Side-chain replacements in a nanobody directed at an integration host factor-like protein

The target was the integration host factor-like helix-two turn-helix domain-containing protein from Collinsella.

Target sequence, possibly a single domain of the protein: MMGNGRNGGPINNPVPKLTANQRREFLKCAKAARRRRSEMLDRVREGTLDLVDVFSMSDAGDVDVRRTRVFTLLRCVPGWGFARAQRLMRSLGISETRRVRGLGHNQRAAILEAVRRSA

Starting nanobody (VHH), numbered sequentially along the chain: QVQLVETGGGSVQAGDSLTLSCAASERISRLIYIGWYRQVPGKEREPVAALYPRIDYINYADSVEGRFTISRDNAKNTMYLRMSSLKPEDTAVYYCAAVGRRSRTTAETYWGQGTQVTVSS

Predicted structure:
Amino acid sequence: MMGNGRNGGPINNPVPKLTANQRREFLKCAKAARRRRSEMLDRVREGTLDLVDVFSMSDAGDVDVRRTRVFTLLRCVPGWGFARAQRLMRSLGISETRRVRGLGHNQRAAILEAVRRSA
Amino acid sequence: QVQLVETGGGSVQAGDSLTLSCAASERISRLIYIGWYRQVPGKEREPVAALYPRIDYINYADSVEGRFTISRDNAKNTMYLRMSSLKPEDTAVYYCAAVGRRSRTTAETYWGQGTQVTVSS
Repeated sequence: MMGNGRNGGPINNPVPKLTANQRREFLKCAKAARRRRSEMLDRVREGTLDLVDVFSMSDAGDVDVRRTRVFTLLRCVPGWGFARAQRLMRSLGISETRRVRGLGHNQRAAILEAVRRSA
Repeated sequence: QVQLVETGGGSVQAGDSLTLSCAASERISRLIYIGWYRQVPGKEREPVAALYPRIDYINYADSVEGRFTISRDNAKNTMYLRMSSLKPEDTAVYYCAAVGRRSRTTAETYWGQGTQVTVSS
């Protein structure tokens, strides 16, 4: 996550900002996390992971999966593009910014059923 | 039903190594997930290491990465956690957990009984 670029007020901020070394390490970790998530999503595009698998990974505590936006994930499902994914999420009242960790039980079930029917 | 049996826990000194085993009653290659959690009294269980056999993917908690190694022996149908450079903070009950499919739309989580690891400074 980007640091706040707005220094709107602190003439003397008593909390030190990250050092240059700490910033570099943060960016390296963020890049690695993005790569891992992209690899997981490729498995969904290929059909080697389905959404039951992904939700199970989230329940097991996988941070990369848990942070993934539901809209992004759904568009990786074979046969699911932007329009179909958007229609489903709108019909379920799920924001496009909703992350996997934030789905309720009923929302998961509805998504799984919709994907099952289109297969 | 997947049955999981942990062994290998014990008391060691900081800096020592210890290997935990988790024998599974079902083929590990068929599981969505098999891995390790740990729990300190009064705190929630936290994930330690995860193996996703179908995609050959391994993930570690930040606190153990570089020190712990998850592996498996398919012939023995057993998962291992080799813990090196142990710290007092690693003291916990360690649980093996697995997730298996029950249907095209359902999965179920199974837990072992837990094994105590104690690291003295």

All structures and binding outcomes described here were computed, and none was measured.

1. The first design carried N59D in CDR2, with the starting nanobody as the template. The predicted binding call for this replacement was a loss. In the template, binder Asn59 formed a hydrogen bond with Asp62, in a loop of the target, whereas the variant could not be placed on the target with confidence. Aspartate is similar to asparagine in size, but lacks the amide hydrogen-bond donor and carries a negative charge. Repulsion from target Asp62 was therefore a likely cause, and the template was kept.

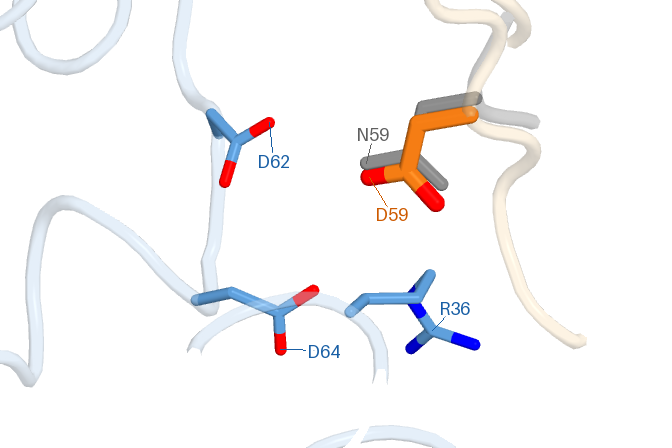
N59D is shown with target Arg36, Asp62 and Asp64, with the old side chain in gray, the new one in orange and target residues in blue. Each close-up shows one of several predicted models, with close polar atoms joined by dashes; the text goes by what most predictions agree on, which may be fewer bonds.

2. Under Y33L in CDR1 and Y52E in CDR2, the modelled affinity moved downward. Binder Tyr33 had rested against target Ala60 and binder Tyr52 against target Met57, so that aromatic rings covered a nonpolar patch of helix. No reliable binding geometry emerged for the variant. Leucine may have covered less of this patch, and glutamate would have brought a charge to a nonpolar surface near acidic residues. The two effects could not be separated, and neither replacement was retained.

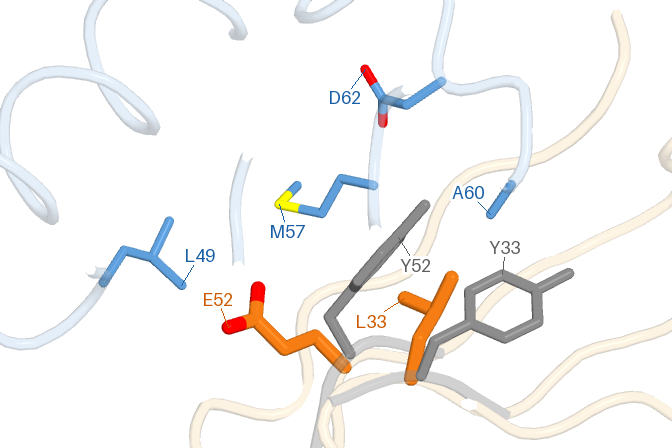
Y52E and Y33L are shown with target Leu49, Met57, Ala60 and Asp62, with the variant laid onto the pose of the template.

3. Incorporating T105S in CDR3 was predicted to leave affinity about the same. Binder Thr105 only grazed target Val52, Leu112 and Arg116, and of these Ser105 kept just the light contact with Val52. Serine preserves the hydroxyl of threonine but lacks its methyl group, which apparently contributed little in this template. Threonine was kept.

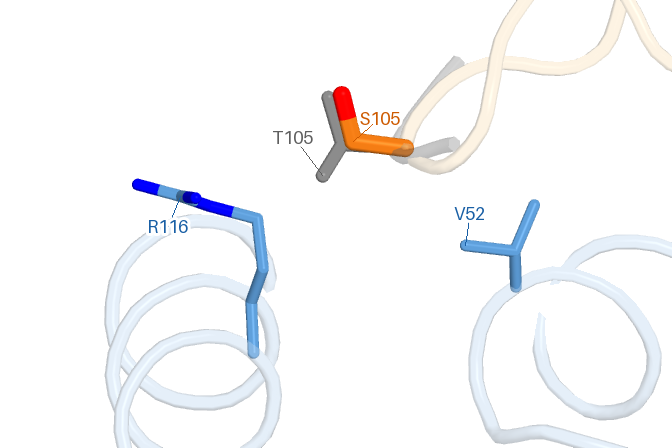
T105S is shown with target Val52 and Arg116.

4. For R101I in CDR3, the computed binding call was a loss. Binder Arg101 had formed salt bridges with target Asp50 and Asp53 while packing against target Val52. With isoleucine, the position of the nanobody became uncertain. A hydrophobic side chain might suit Val52, but it cannot pair with carboxylates, so the result suggested that the charge of Arg101 mattered. The template was unchanged.

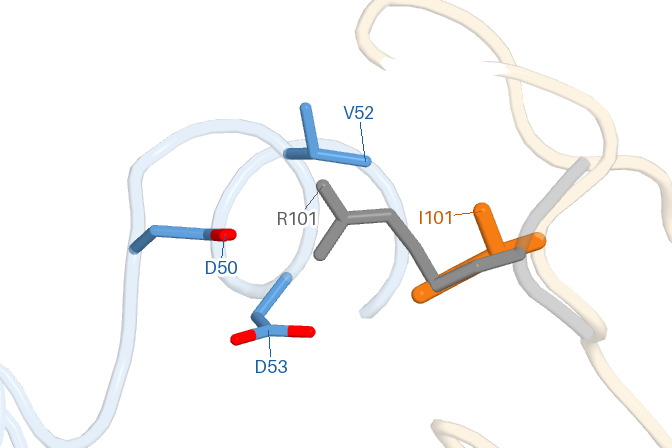
R101I is shown with target Asp50, Val52 and Asp53.

5. Under R101G, the predicted affinity fell. Glycine removed both the guanidinium group that had paired with target Asp50 and Asp53 and the aliphatic stem that had lain against target Val52, and no dependable complex was obtained. Added loop flexibility may have contributed, but the missing salt bridges offered an explanation shared with the isoleucine design. Arg101 stayed in place.

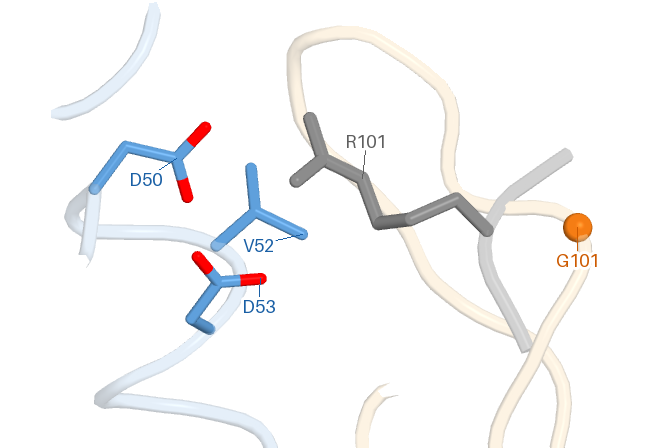
R101G is shown with target Asp50, Val52 and Asp53, with the variant superposed on the pose of the template.

6. Incorporating R54S in CDR2 was expected to reduce affinity. Binder Arg54 had made a salt bridge with target Asp53, a partner it shared with binder Arg101. The serine variant did not settle into a well-defined binding mode. Serine is short and neutral, so the result was consistent with a need for a long, positively charged side chain at this position. The replacement was dropped.

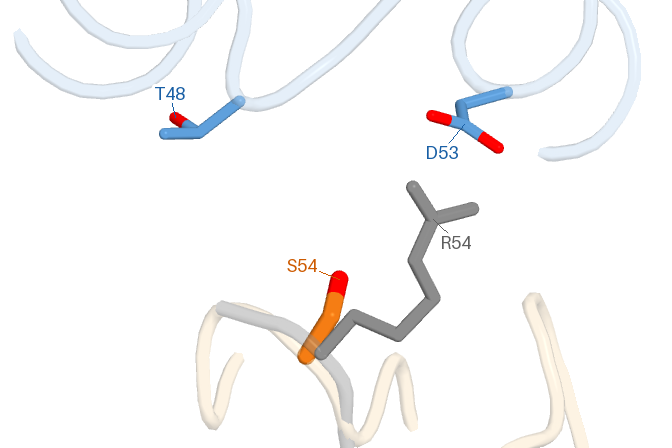
R54S is shown with target Thr48 and Asp53.

7. The modelled binding call for R101H with A107V, both in CDR3, was a loss. In the template, binder Arg101 engaged target Asp50, Val52 and Asp53, while binder Ala107 lightly touched target Val52 and Ser56. The variant could not be docked convincingly. Histidine is shorter than arginine and mostly uncharged at neutral pH, so it was probably a poor partner for the aspartates. Crowding by valine was also possible, since that replacement was not tested alone. Neither was carried forward.

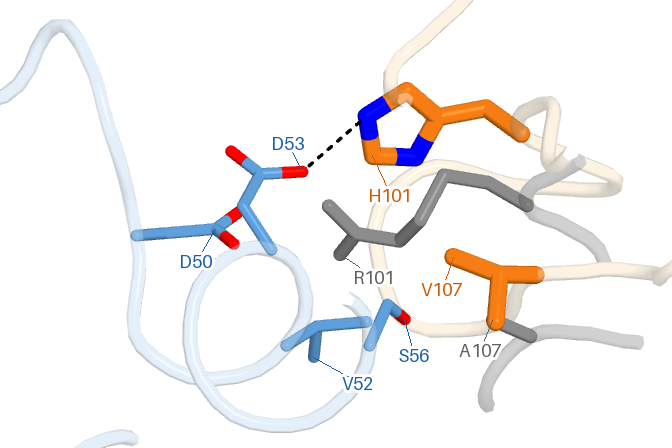
R101H and A107V are shown with target Asp50, Val52, Asp53 and Ser56.

8. Under V99Y in CDR3, the computed affinity moved downward. Binder Val99 had made only marginal contact with Ser56 on the target helix, and the tyrosine variant had no trustworthy placement. Since little contact was there to be lost, the likelier cause was that the large ring did not fit the space beside Ser56. The template was retained.

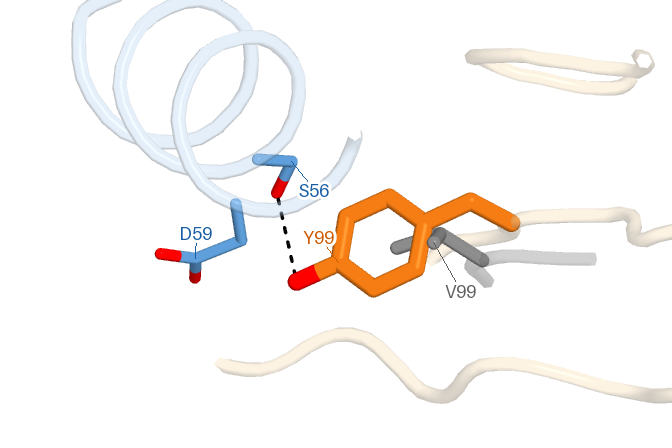
V99Y is shown with target Ser56 and Asp59.

9. Incorporating V99Q was predicted to lower affinity. Where binder Val99 had just brushed target Ser56, glutamine offered an amide capable in principle of bonding to the serine hydroxyl. The complex was too uncertain, however, for any such contact to be assigned. Like tyrosine, glutamine extends well beyond valine and may have been too long for the site. It was not adopted.

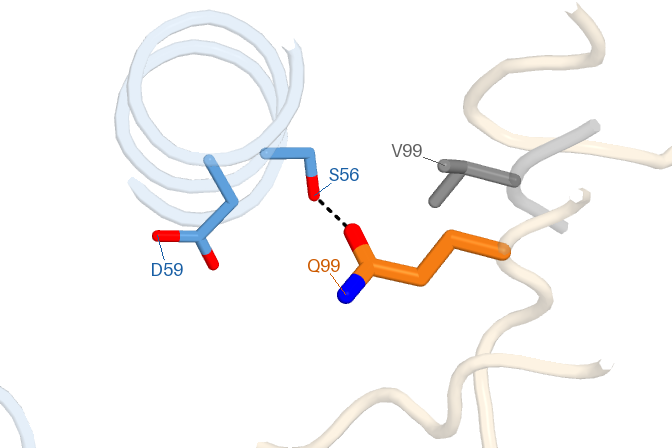
V99Q is shown with target Ser56 and Asp59.

10. For Y52F with R54K, both in CDR2, the predicted binding call was a large gain. Binder Phe52 kept the packing of Tyr52 on target Met57 and also reached target Ala60, while binder Lys54 preserved the salt bridge to target Asp53. The surrounding interface shifted as well. The hydrogen bond from binder framework residue Tyr37 moved from the backbone of target Ala60 to that of Asp59. Binder Pro47 came to rest on target Ala60, binder Tyr57 gained a hydrogen bond to target Asp62, and binder Ile32 lost its packing on target Asp53. Removing the tyrosine hydroxyl may have suited the nonpolar patch, and lysine may have allowed a better fit while keeping the charge, but neither could be credited individually. This design became the template.

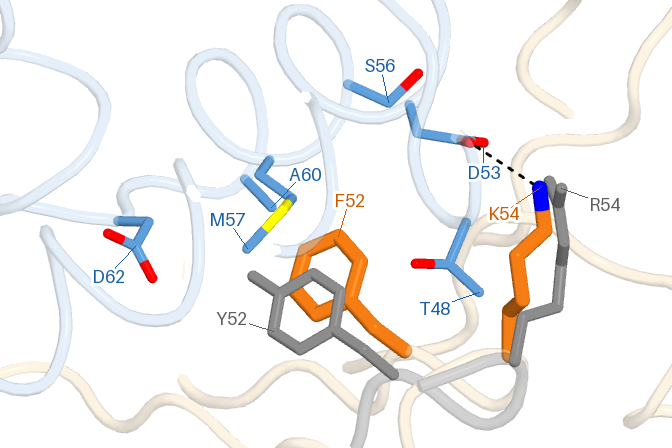
Y52F and R54K are shown with target Thr48, Asp53, Ser56, Met57, Ala60 and Asp62.

11. Under F52R in CDR2 and T105V in CDR3, the modelled affinity dropped sharply. In the new template, binder Phe52 packed against target Met57 and Ala60, and binder Thr105 against target Leu112 and Arg116. The variant yielded no credible arrangement of the two proteins. Valine retained the shape of threonine without its hydroxyl, whereas arginine put a flexible, charged chain in place of a ring on a nonpolar surface. The latter seemed the more disruptive change, although the design did not isolate it. Both were discarded.

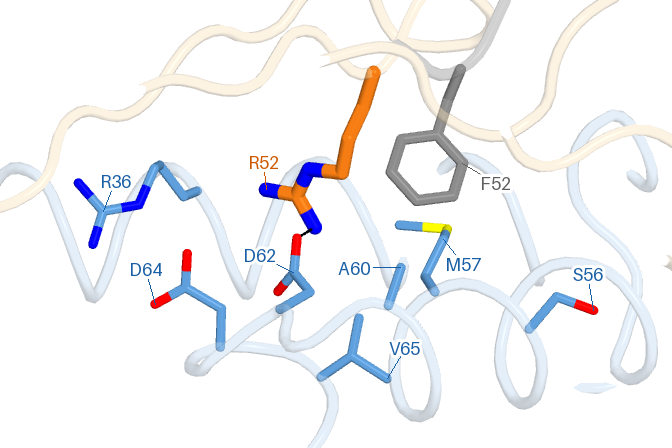
F52R is shown with target Arg36, Ser56, Met57, Ala60, Asp62, Asp64 and Val65.

12. Incorporating G100K in CDR3 was predicted to boost affinity greatly. Neither binder Gly100 nor Lys100 made a persistent contact with the target. The only new feature was the approach of binder Arg104 to target Arg116, a like-charge pairing that would ordinarily be unfavorable. The contacts thus did not explain the result. Replacing glycine may have stiffened the loop next to binder Arg101, or the added positive charge may have complemented the acidic site from a distance. The design was adopted as the template.

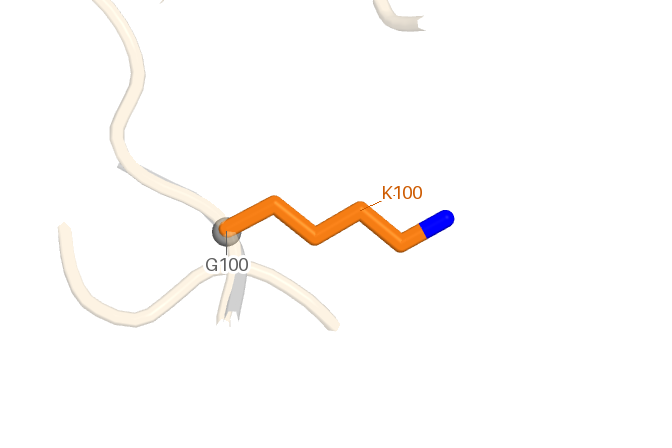
G100K is shown with no target residue close enough to be drawn.

13. The computed binding call for V99N in CDR3 was a gain. Binder Asn99 formed a hydrogen bond with target Ser56, which valine had scarcely touched, although binder Phe52 lost its packing on target Ala60. Asparagine is one methylene shorter than glutamine and seemed to present an amide at a suitable distance without crowding. That comparison was indirect, because glutamine had been tested in the starting nanobody. The new template carried Asn99 along with Phe52, Lys54 and Lys100.

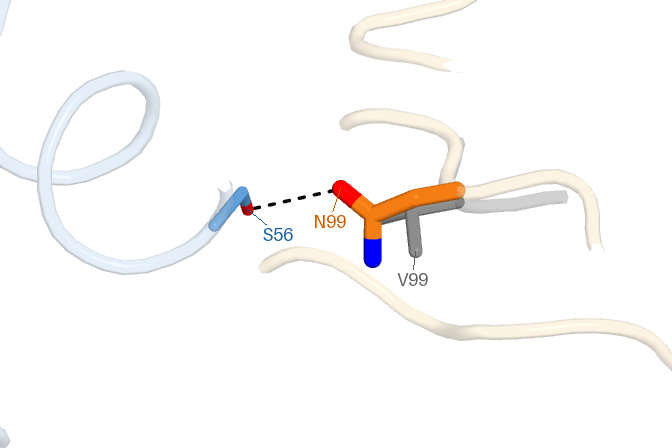
V99N is shown with target Ser56.

14. Under N99L, the predicted affinity moved steeply downward. Leucine could not reproduce the hydrogen bond from binder Asn99 to target Ser56, and the binding mode was no longer well determined. Leucine resembles asparagine in shape, which pointed to the value of the polar group. Because the smaller valine had been tolerated without that bond, nonpolar bulk may also have played a part. Asn99 was retained.

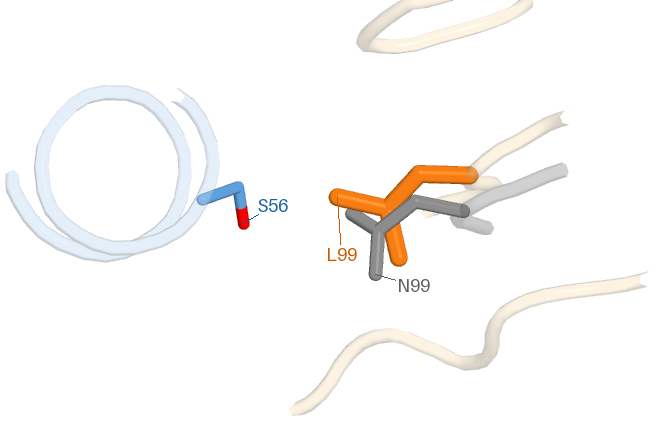
N99L is shown with target Ser56.

15. Incorporating N59W in CDR2 was not expected to alter affinity appreciably. In this template, binder Asn59 packed against target Asp62, whose hydrogen bond came from binder Tyr57. Trp59 kept that packing and extended it to target Gly61. Elsewhere, binder Ile32 met target Ser56 and binder Phe52 regained target Ala60. The position evidently had room for a large ring, but the extra contacts brought no clear predicted benefit, and the template stood.

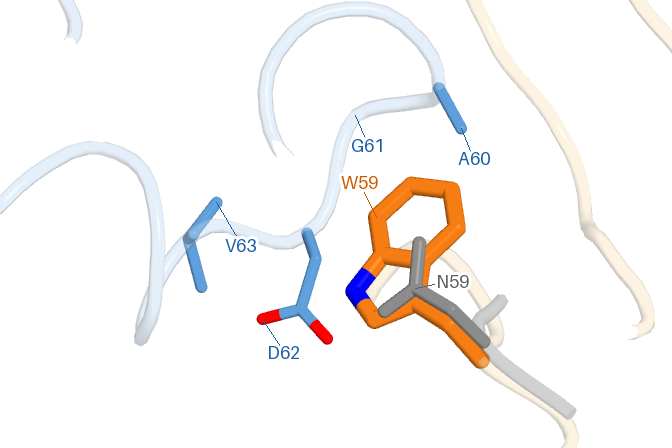
N59W is shown with target Ala60, Gly61, Asp62 and Val63.

16. For N59D, now made in the current template, the modelled binding call was a loss. Binder Asp59 packed against target Asp62 as asparagine had, but placed a negative charge beside it. Binder Tyr57 lost its hydrogen bond to Asp62 and instead packed on target Arg36. New packing of binder Ile32 on target Ser56 and binder Phe52 on target Ala60 did not compensate. The agreement with the first design supported charge repulsion as the cause, and the replacement was not kept.

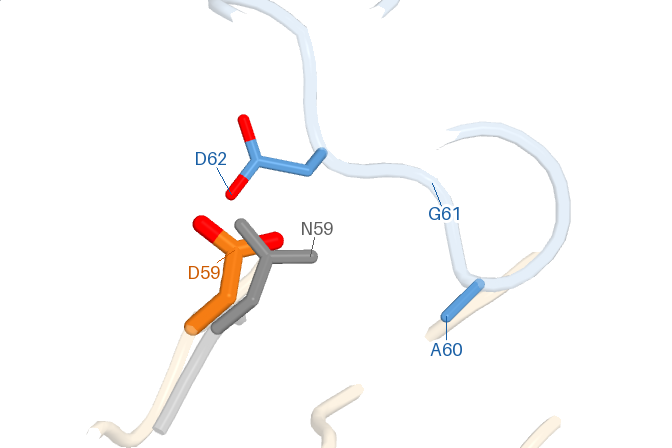
N59D is shown with target Ala60, Gly61 and Asp62.

17. Under N59S, the computed affinity was essentially unmoved. Binder Ser59 kept the packing of asparagine against target Asp62 and added a hydrogen bond to it. The contacts of binder Ile32 with target Ser56 and binder Phe52 with target Ala60 appeared again, as they had with both tryptophan and aspartate, so they did not track the outcome. Position 59 seemed to accept neutral side chains of very different sizes. The template was unchanged.

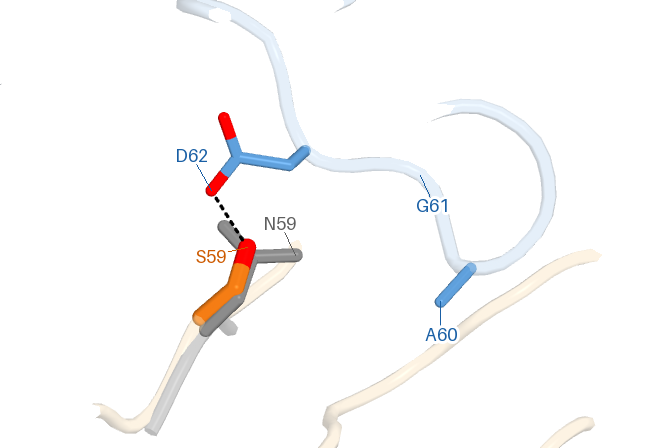
N59S is shown with target Ala60, Gly61 and Asp62.

The best design overall was design 13, which carried Y52F, R54K, V99N and G100K. Its interface was modelled with confidence, and its predicted binding was far better than that of the starting nanobody.

Final nanobody sequence: QVQLVETGGGSVQAGDSLTLSCAASERISRLIYIGWYRQVPGKEREPVAALFPKIDYINYADSVEGRFTISRDNAKNTMYLRMSSLKPEDTAVYYCAANKRRSRTTAETYWGQGTQVTVSS

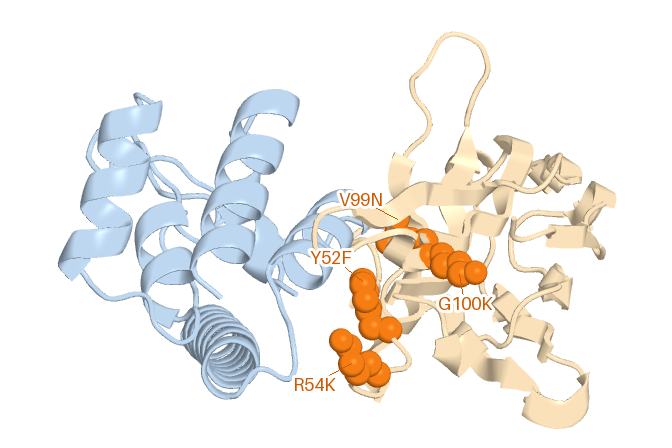
The whole final complex is shown with the target in pale blue, the binder in pale orange and the side chains that differ from the start as orange spheres.

The predictions favored long, positively charged side chains facing the target's Asp50 and Asp53. Binder Arg101 paired with both and packed on target Val52, while binder Lys54 paired with Asp53 and bonded to the backbone of target Thr48. They also favored a short, polar asparagine at binder position 99, opposite target Ser56, and lysine at position 100, for reasons the contacts left unclear.

Aromatic and nonpolar binder residues covered the adjoining surface, with Phe52 and Tyr57 on target Met57, Tyr33 on target Ser56 and Ala60, and Pro47 on target Ala60 and Gly61. Binder Tyr37 and Tyr57 supplied hydrogen bonds to the target's Asp59 backbone and to Asp62, respectively. Binder Ile55 lay against target Arg43 and Leu49, and binder Thr105 against target Leu112 and Arg116. Of these residues, Tyr37, Pro47, Ile55 and Tyr57 were never varied.

The predictions disfavored removing the positive charge at binder position 54 or 101, placing a long or bulky side chain at 99, and putting an acidic residue at 59, where neutral residues were about equivalent. Charged residues at 52 also fared poorly, although they were tested only alongside other replacements.